The target is carboxymuconolactone decarboxylase from Actinomycetota.

Target sequence: MAERPTPVLDVLTQMTASSVETSNLDTHSLMLVRLAAMAAIGAPPASYLLSIGPAQDSGVTLEDVQDVLSAVAPIVGTSRVIAATGNIARALGFAIDLATELEQYDE

Starting nanobody, numbered sequentially along the chain: EVQLVESGGGLVQPGRSLTLSCAASGSTQGVYISGWYRQAPGKQRELVAAIFAWATKYADSVKGRFTISRDNAKNSIYLQMNSLRPEDTALYYCARLELFPSLKVYWGQGTQVTVSS

Co-folded model of the target and the binder:
């Protein structure tokens, strides 16, 4: 019997778990490093959305996020920082607006 | 695999306060939005308040009176309800919309809040 293909989300979950397990960085530092990397590569809102929950769970504050963006600005440039700020805001807004959709959800 | 258990409902007089709690058990990892919803008899379920990271959203009818908060250490969310009115009477549910790793909605069983003299 052939195995079913693993969904993309399942693969990403396993990669994320393995990365955390093999790193000696504490979780808070790990999330800040990932945020800096996302800003550097111009990550879209979806990437920030996937990281925000774990970052907050590790104690990352909004002040920490602002501090990371300030720290990388000389490296990645103003346009990347502005884009990251906007994409984080879009991710937060999208997520919180989804809560309204549950008013009509039966299952 | 997440179970949500609400508590803190009851009968209170108008103008008084209540705090609802929702404790989550099971897997606490992932990306999720948490919220409080309410449904009065014969009415549609409505969002009362939602929280995701540092963002919150409130129904217009409760702004300034209700506050949602989260305690990650206790894997719990709270709804502080001040200046309660008879129209706040409803069955209150907590919910979690998990976006990752599984796209799934979890509901609690609900806790009744009744505001009357």
């Amino acid at each position: 019997m052939a195995e079913r293909p693993t969904p993309v989300l399942d693969v990403l979950t396993q990669m994320t778990a393995s990365s955390v397990e093999t790193s000696n960085l504490d979780t808070h530092s790990l999330m800040l490093v990932r945020l800096a990397a996302m800003a550097a590569i111009g990550a879209p809102p979806a990437s920030y959305l996937l990281s925000i929950g774990p970052a907050q769970d590790s104690g990352v504050t909004l002040e920490d996020v602002q501090d990371v963006l300030s720290a990388v600005a000389p490296i990645v440039g103003t346009s990347r920082v502005i884009a990251a700020t906007g994409n984080i805001a879009r991710a937060l807004g999208f997520a919180i607006d989804l809560a309204t959709e549950l008013e009509q959800y039966d299952e | 695999e997440v179970q949500l258990v609400e508590s803190g409902g009851g009968l209170v007089q108008p103008g008084r306060s209540l705090t609802l709690s929702c404790a989550a058990s099971g897997s606490t990892q992932g990306v999720y939005i948490s919220g409080w919803y309410r449904q009065a008899p014969g009415k549609q379920r409505e969002l009362v308040a939602a929280i995701f990271a540092w963002a919150t959203k409130y129904a217009d009818s409760v702004k300034g009176r209700f506050t949602i908060s989260r305690d990650n250490a206790k894997n719990s969310i709270y709804l502080q309800m001040n200046s309660l009115r008879p129209e706040d009477t409803a069955l209150y549910y907590c919910a979690r919309l998990e976006l990752f790793p599984s796209l799934k909605v979890y509901w609690g069983q609900g806790t009744q809040v009744t505001v009357s003299s």

All structures and effects on binding are a prediction model's estimates, presumably reasonable but not measured.

The predicted effect of the binder replacements F52->W + F100->V is weaker target engagement than in the starting design. F52 in CDR2 originally lies against target L49, I52, L92 and A95, and F100 in CDR3 against target L9, T13 and L50. Tryptophan may crowd the first hydrophobic patch, but the variant cannot be placed reliably enough to tell. The starting design is kept.

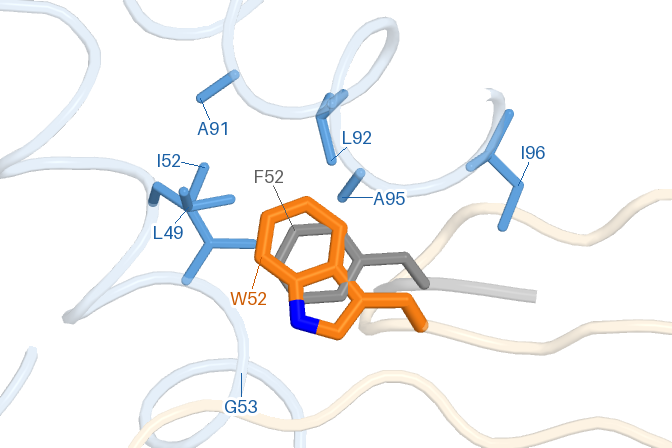
F52->W near target L49, I52, L92 and A95, with the old side chain gray, the new one orange and target residues blue. Throughout, dashed lines are the polar contacts of just the one model drawn; a bond that most other predictions lack is treated as absent in the text.

Should F52->W + W54->I be adopted, the target is expected to be held far more weakly. W54 in CDR2 spans target Q56, V60, T61, L62, V65 and L92, a surface probably too broad for isoleucine. The variant's binding geometry is uncertain, and neither replacement can be blamed alone.

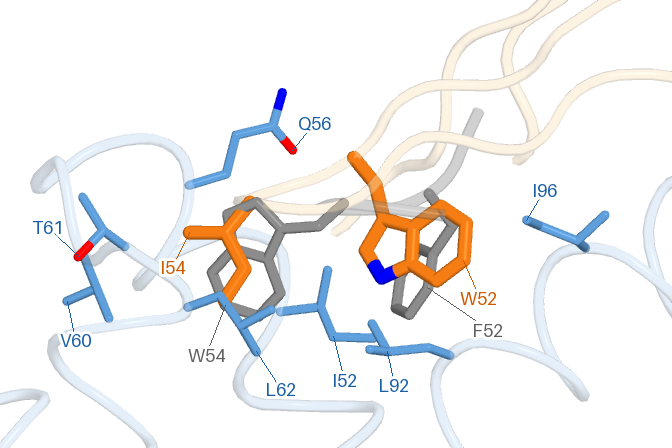
F52->W + W54->I beside target I52, Q56, L62 and L92.

In simulations of the complex, the W54->T + F100->S variant is predicted to bind far less favorably than the starting design. Small hydroxyl-bearing side chains replace aromatic contacts in CDR2 and CDR3. No dependable arrangement emerges, so a loss of buried nonpolar surface is only an inference.

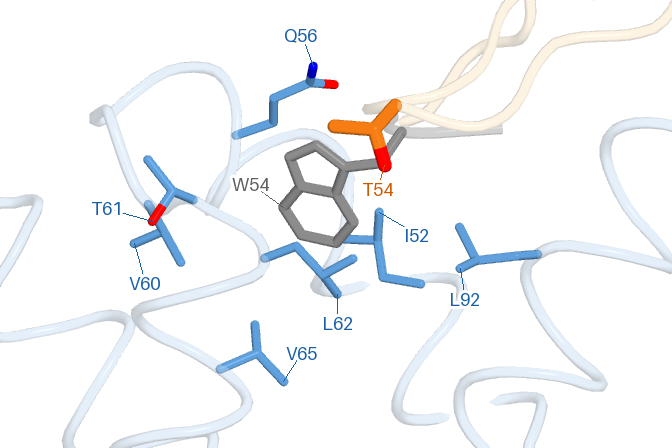
W54->T, overlaid on the earlier design's pose, with target Q56, V60, L62 and L92.

With I51->V + A95->L, predicted engagement falls sharply. Binder I51 in CDR2 only grazes target I96, as binder A95 in CDR3 does target L102. These marginal contacts do not explain the loss, and the new ones are unresolved.

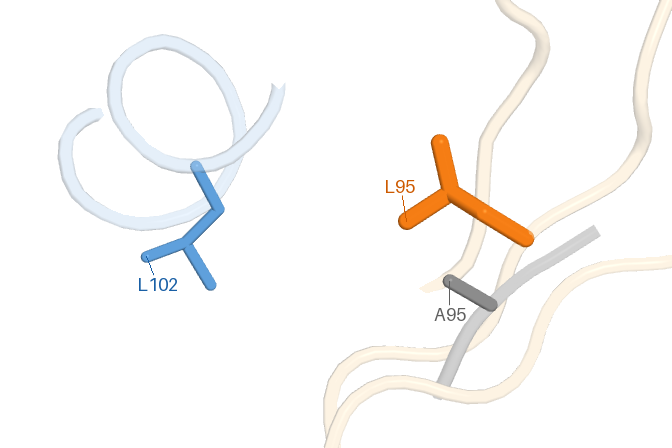
Binder A95->L beside target L102.

Adopting W54->D + F100->Q is expected to loosen the hold on the target greatly. Both aromatic contacts become polar, and aspartate would bring a charge near target V60, L62 and L92. Burying it is plausibly costly, although the model settles on no clear complex.

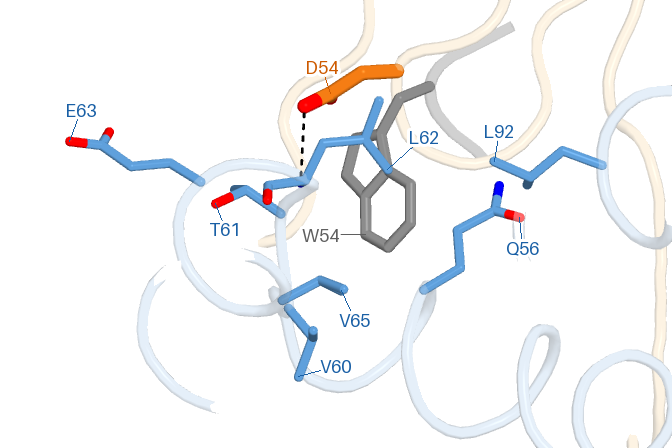
W54->D among target Q56, V60, L62 and L92.

The W54->T + A55->W variant is computed to bind far less favorably, with no reliable placement. It removes the large ring at position 54 and adds one next door in CDR2, where alanine just reaches target L92 and I96. A neighboring tryptophan apparently cannot stand in for the original.

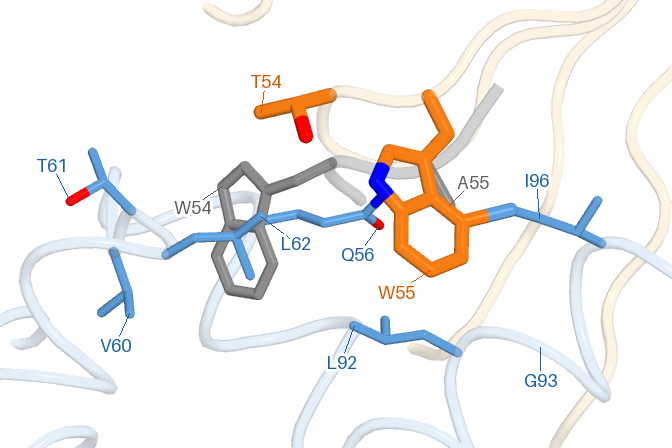
W54->T + A55->W near target Q56, L62, L92 and I96.

The computed effect of Y32->N + A50->G is reduced engagement. Y32 in CDR1 has no persistent target contact, while A50 in CDR2 rests on target I96. Glycine removes that methyl group and frees the backbone, but without a trustworthy structure the cause stays open.

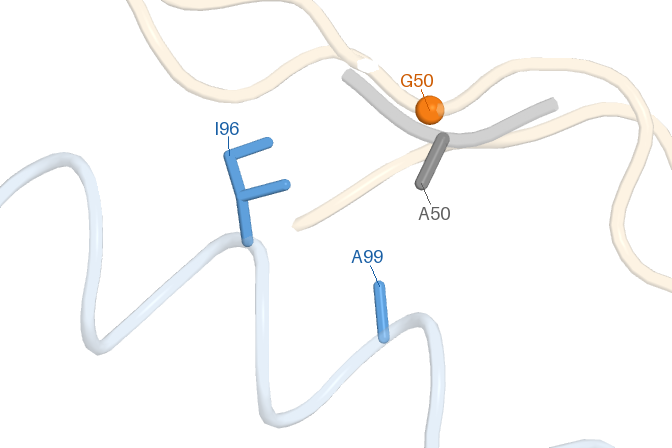
A50->G beside target I96 and A99.

Should I51->P + A53->E + A55->M be adopted, the predicted hold is far weaker. Binder A53 contacts target Q56 and hydrogen-bonds to it through its backbone, while binder I51 and A55 lie at the edge of contact with target I96. Proline and two larger side chains may distort CDR2, though their positions are uncertain.

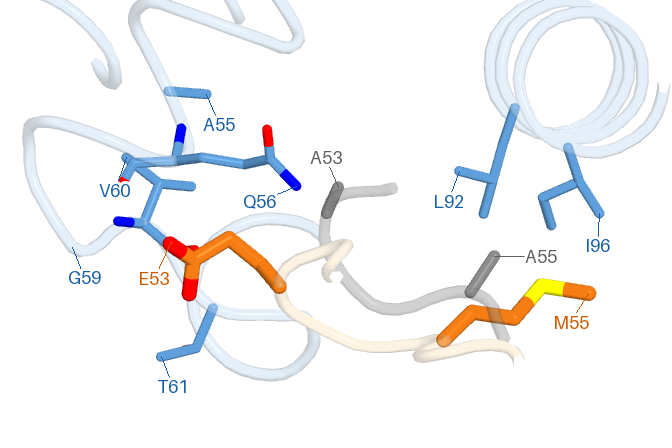
Binder A53->E + A55->M near target Q56, V60, L92 and I96.

In simulations, T28->I + W54->Q is predicted to bind far less favorably and finds no convincing orientation. T28 in CDR1 makes no lasting contact, so suspicion falls on the ring lost from target L62, V65 and L92. Every variant lacking W54 fares badly, although each also carries another replacement.

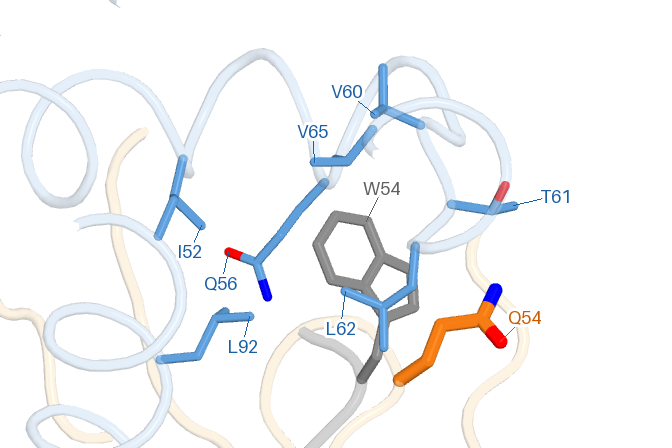
W54->Q among target Q56, L62, V65 and L92.

For A50->N + L97->Q, modelled engagement is greatly reduced. Binder A50 meets target I96, and L97 in CDR3 meets target L98. Polar amides probably suit these aliphatic helix residues poorly, but the new contacts cannot be assigned.

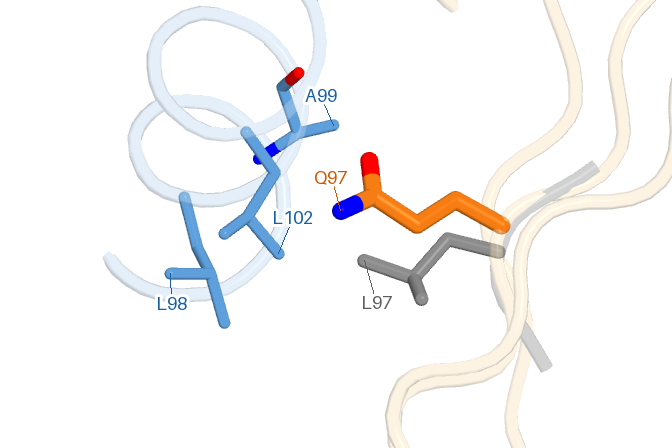
L97->Q beside target L98, A99 and L102.

If A53->R + F100->M is adopted, the target is expected to be held far more weakly. Arginine adds bulk and charge where alanine fits against target Q56, and methionine replaces the ring on target L9, T13 and L50. Crowding in CDR2 is possible, but the complex is too uncertain to show it.

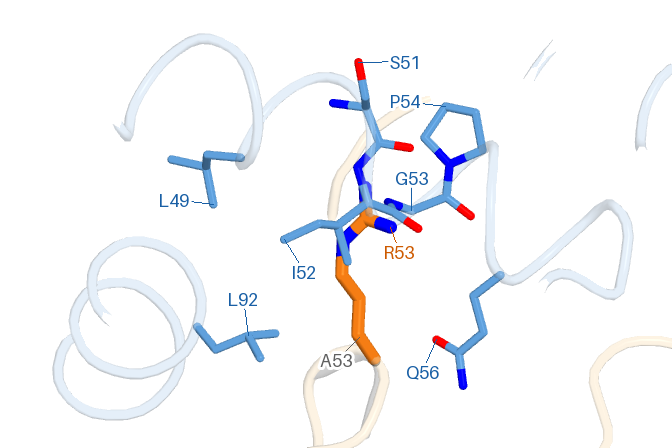
A53->R, overlaid on the earlier design's pose, with target I52, G53 and Q56.

The A55->V + F100->I + V105->I variant is predicted to bind less favorably than the starting design, which remains the best design so far. V55 gains packing against target L92 and I96, and I105 in CDR3 retains target L102 and Y105. However, I100 keeps only target L50, and framework R45 loses hydrogen bonds to the backbone of target L102 and Y105. These losses may outweigh the added packing.

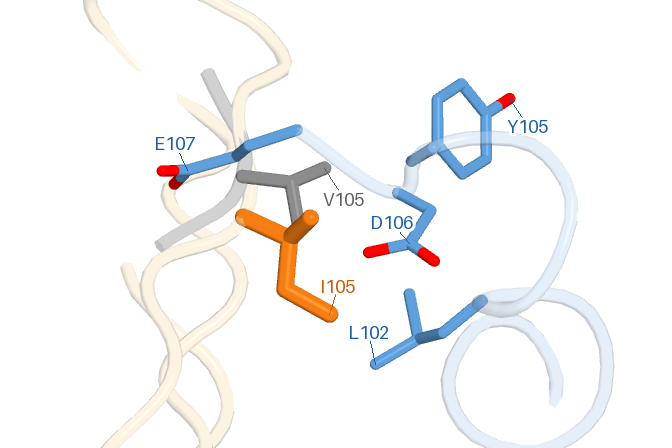
V105->I beside target L102 and Y105.

The predicted effect of V31->N + K104->P is improved engagement. In CDR1, V31 leans on target L50, whereas N31 hydrogen-bonds to the backbone of target L49 and G53 and lies against G53 and P54. Position 104 in CDR3 has no stable contact before or after. The amide's fit to the helix backbone is thus the likelier cause, though proline may help shape its loop. Both replacements are carried forward.

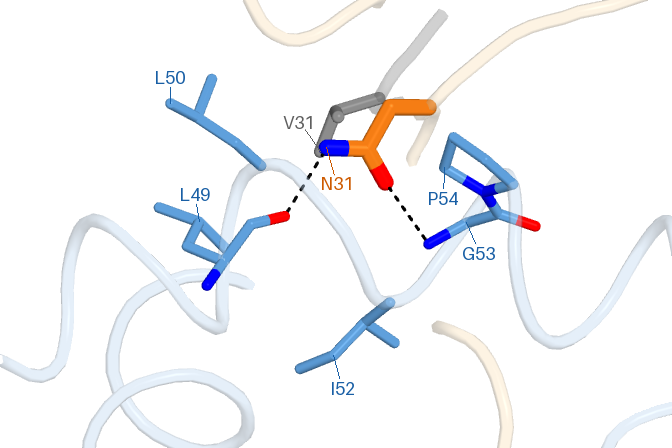
V31->N near target L49, L50, G53 and P54.

Should G30->P + P101->S be added, the target is expected to be held more tightly. G30 in CDR1 only brushes target G53 and D57, while the proline ring sits against G53, P54 and D57 and may stiffen the loop. In CDR3, S101 gains a backbone hydrogen bond to target T6 where proline had no regular contact. Framework N72 also bonds to target Q56. Either replacement could contribute, and this variant becomes the best design so far.

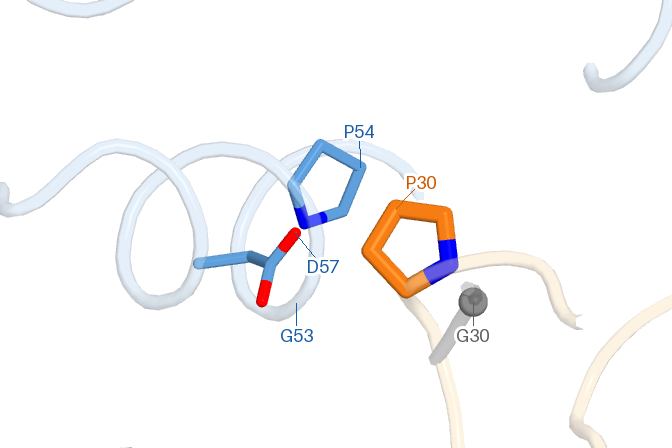
G30->P beside target G53, P54 and D57.

In simulations, the N31->Y + A95->W variant is predicted to bind far less favorably than the best design so far. It removes the amide that bonds to target L49 and G53 and puts a large ring at the base of CDR3, near target L102. Either could be disruptive, and no credible bound structure distinguishes them.

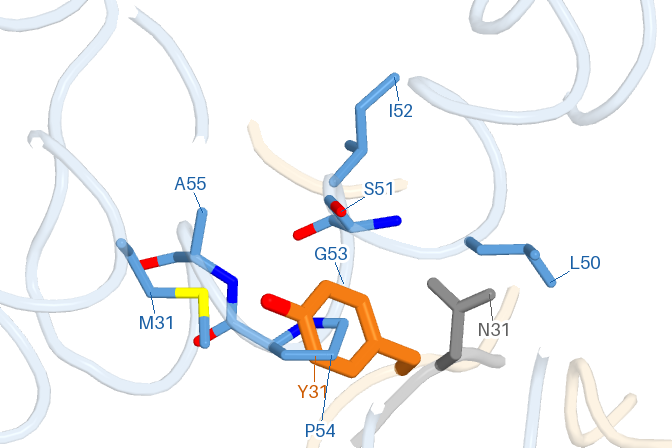
N31->Y, overlaid on the earlier design's pose, with target L50, G53 and P54.

With N31->S + F100->L, computed engagement is reduced. S31 hydrogen-bonds to the backbone of target L49, L50 and G53 but lacks asparagine's packing against G53 and P54. L100 loses the phenylalanine's contact with target L50, and binder K57 loses its salt bridge to target D97. Hydrogen bonding alone may not suffice at position 31, though its effect is not isolated.

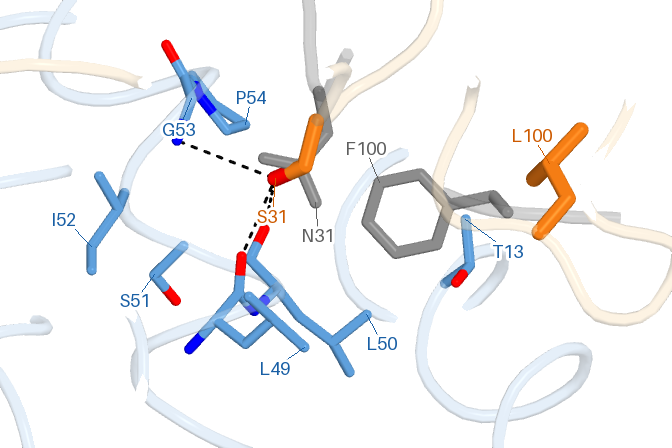
N31->S + F100->L near target T13, L49, L50 and G53.

Adopting A50->L + A55->W + S102->N is predicted to weaken the hold greatly. The two CDR2 alanines now sit against target I96 and L92, respectively, while S102 in CDR3 has no consistent partner. Large side chains may not fit against this part of the target, although the variant's placement is unreliable.

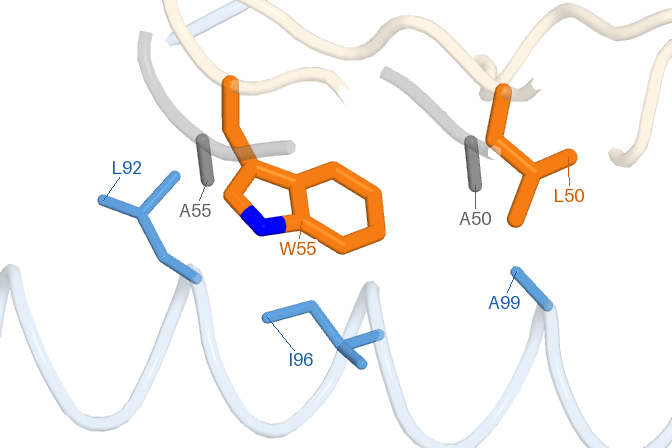
Binder A50->L + A55->W beside target L92, I96 and A99.

The N31->V + I51->N variant is computed to bind less favorably than the best design so far. Valine touches target L50 and P54 but gives up the backbone hydrogen bonds, while position 51 still only skims target I96. This supports a role for the amide at position 31, though making position 51 polar may also carry a cost.

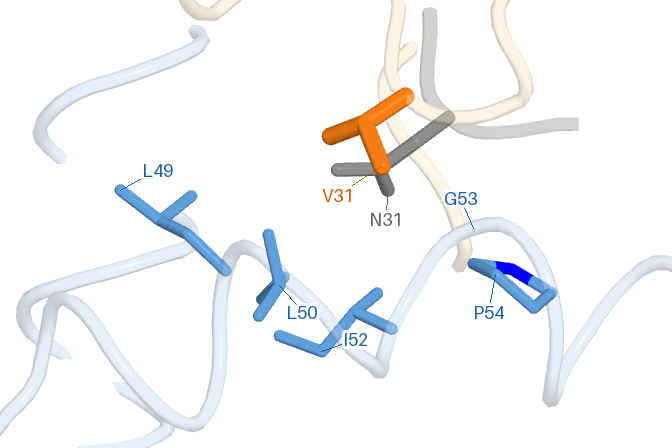
N31->V near target L49, L50, G53 and P54.

The predicted effect of I33->V + F100->H + S102->D is improved engagement over the best design so far, and all three replacements are kept. V33 in CDR1 retains target A95 but releases L98, H100 loses the contact with target L50, and D102 comes just within reach of target E3. Binder L47 gains packing against target T100, and binder A55 and K57 against target I96, while K57 loses its salt bridge. These mixed changes do not clearly explain the gain.

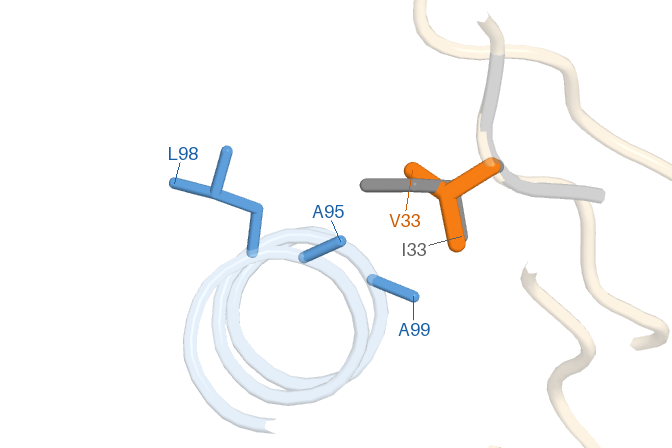
I33->V beside target A95, L98 and A99.

The best design overall carries G30->P + V31->N + I33->V + F100->H + P101->S + S102->D + K104->P and is predicted to bind far more favorably than the starting nanobody.

Final sequence: EVQLVESGGGLVQPGRSLTLSCAASGSTQPNYVSGWYRQAPGKQRELVAAIFAWATKYADSVKGRFTISRDNAKNSIYLQMNSLRPEDTALYYCARLELHSDLPVYWGQGTQVTVSS

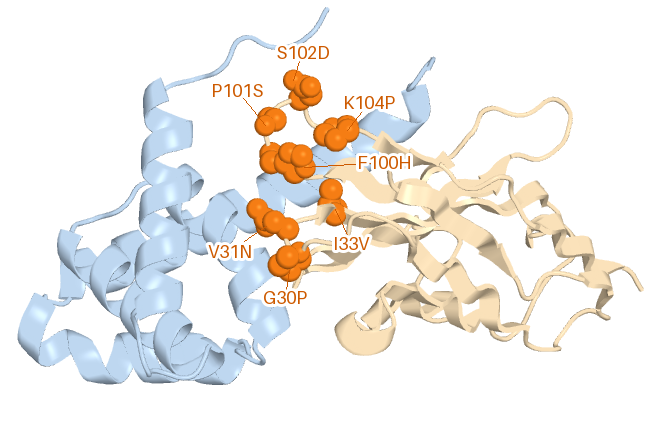
The whole final complex, with the target pale blue, the binder pale orange and side chains that differ from the start as orange spheres.

The predictions favor a binder with an aromatic CDR2 core: F52 on target L49, I52, L92 and A95, and W54 across target Q56, V60, T61, L62, V65 and L92. Around it they favor alanine at binder positions 50, 53 and 55. In CDR1, the preferred pair is a proline at 30, resting on target G53, P54 and D57, and an asparagine at 31, bonding to the backbone of target L49 and G53.

Toward the target's C-terminus, the modelled interface uses nonpolar binder residues L97, V105 and W107 to cover target L98, L102 and Y105. Framework Y37 and R45 supply hydrogen bonds to the target backbone, and L47 lies against target T100 and E103, although these three positions are untested. Phenylalanine at binder position 100 appears dispensable.

The predictions disfavor smaller or charged residues at binder position 54, tryptophan at 52, bulky side chains at 31, 50, 53, 55 or 95, and polar amides at 50 and 97 together. Because every variant combines replacements, these preferences are inferences, firmest for keeping W54, where several different replacements accompany the same large predicted loss.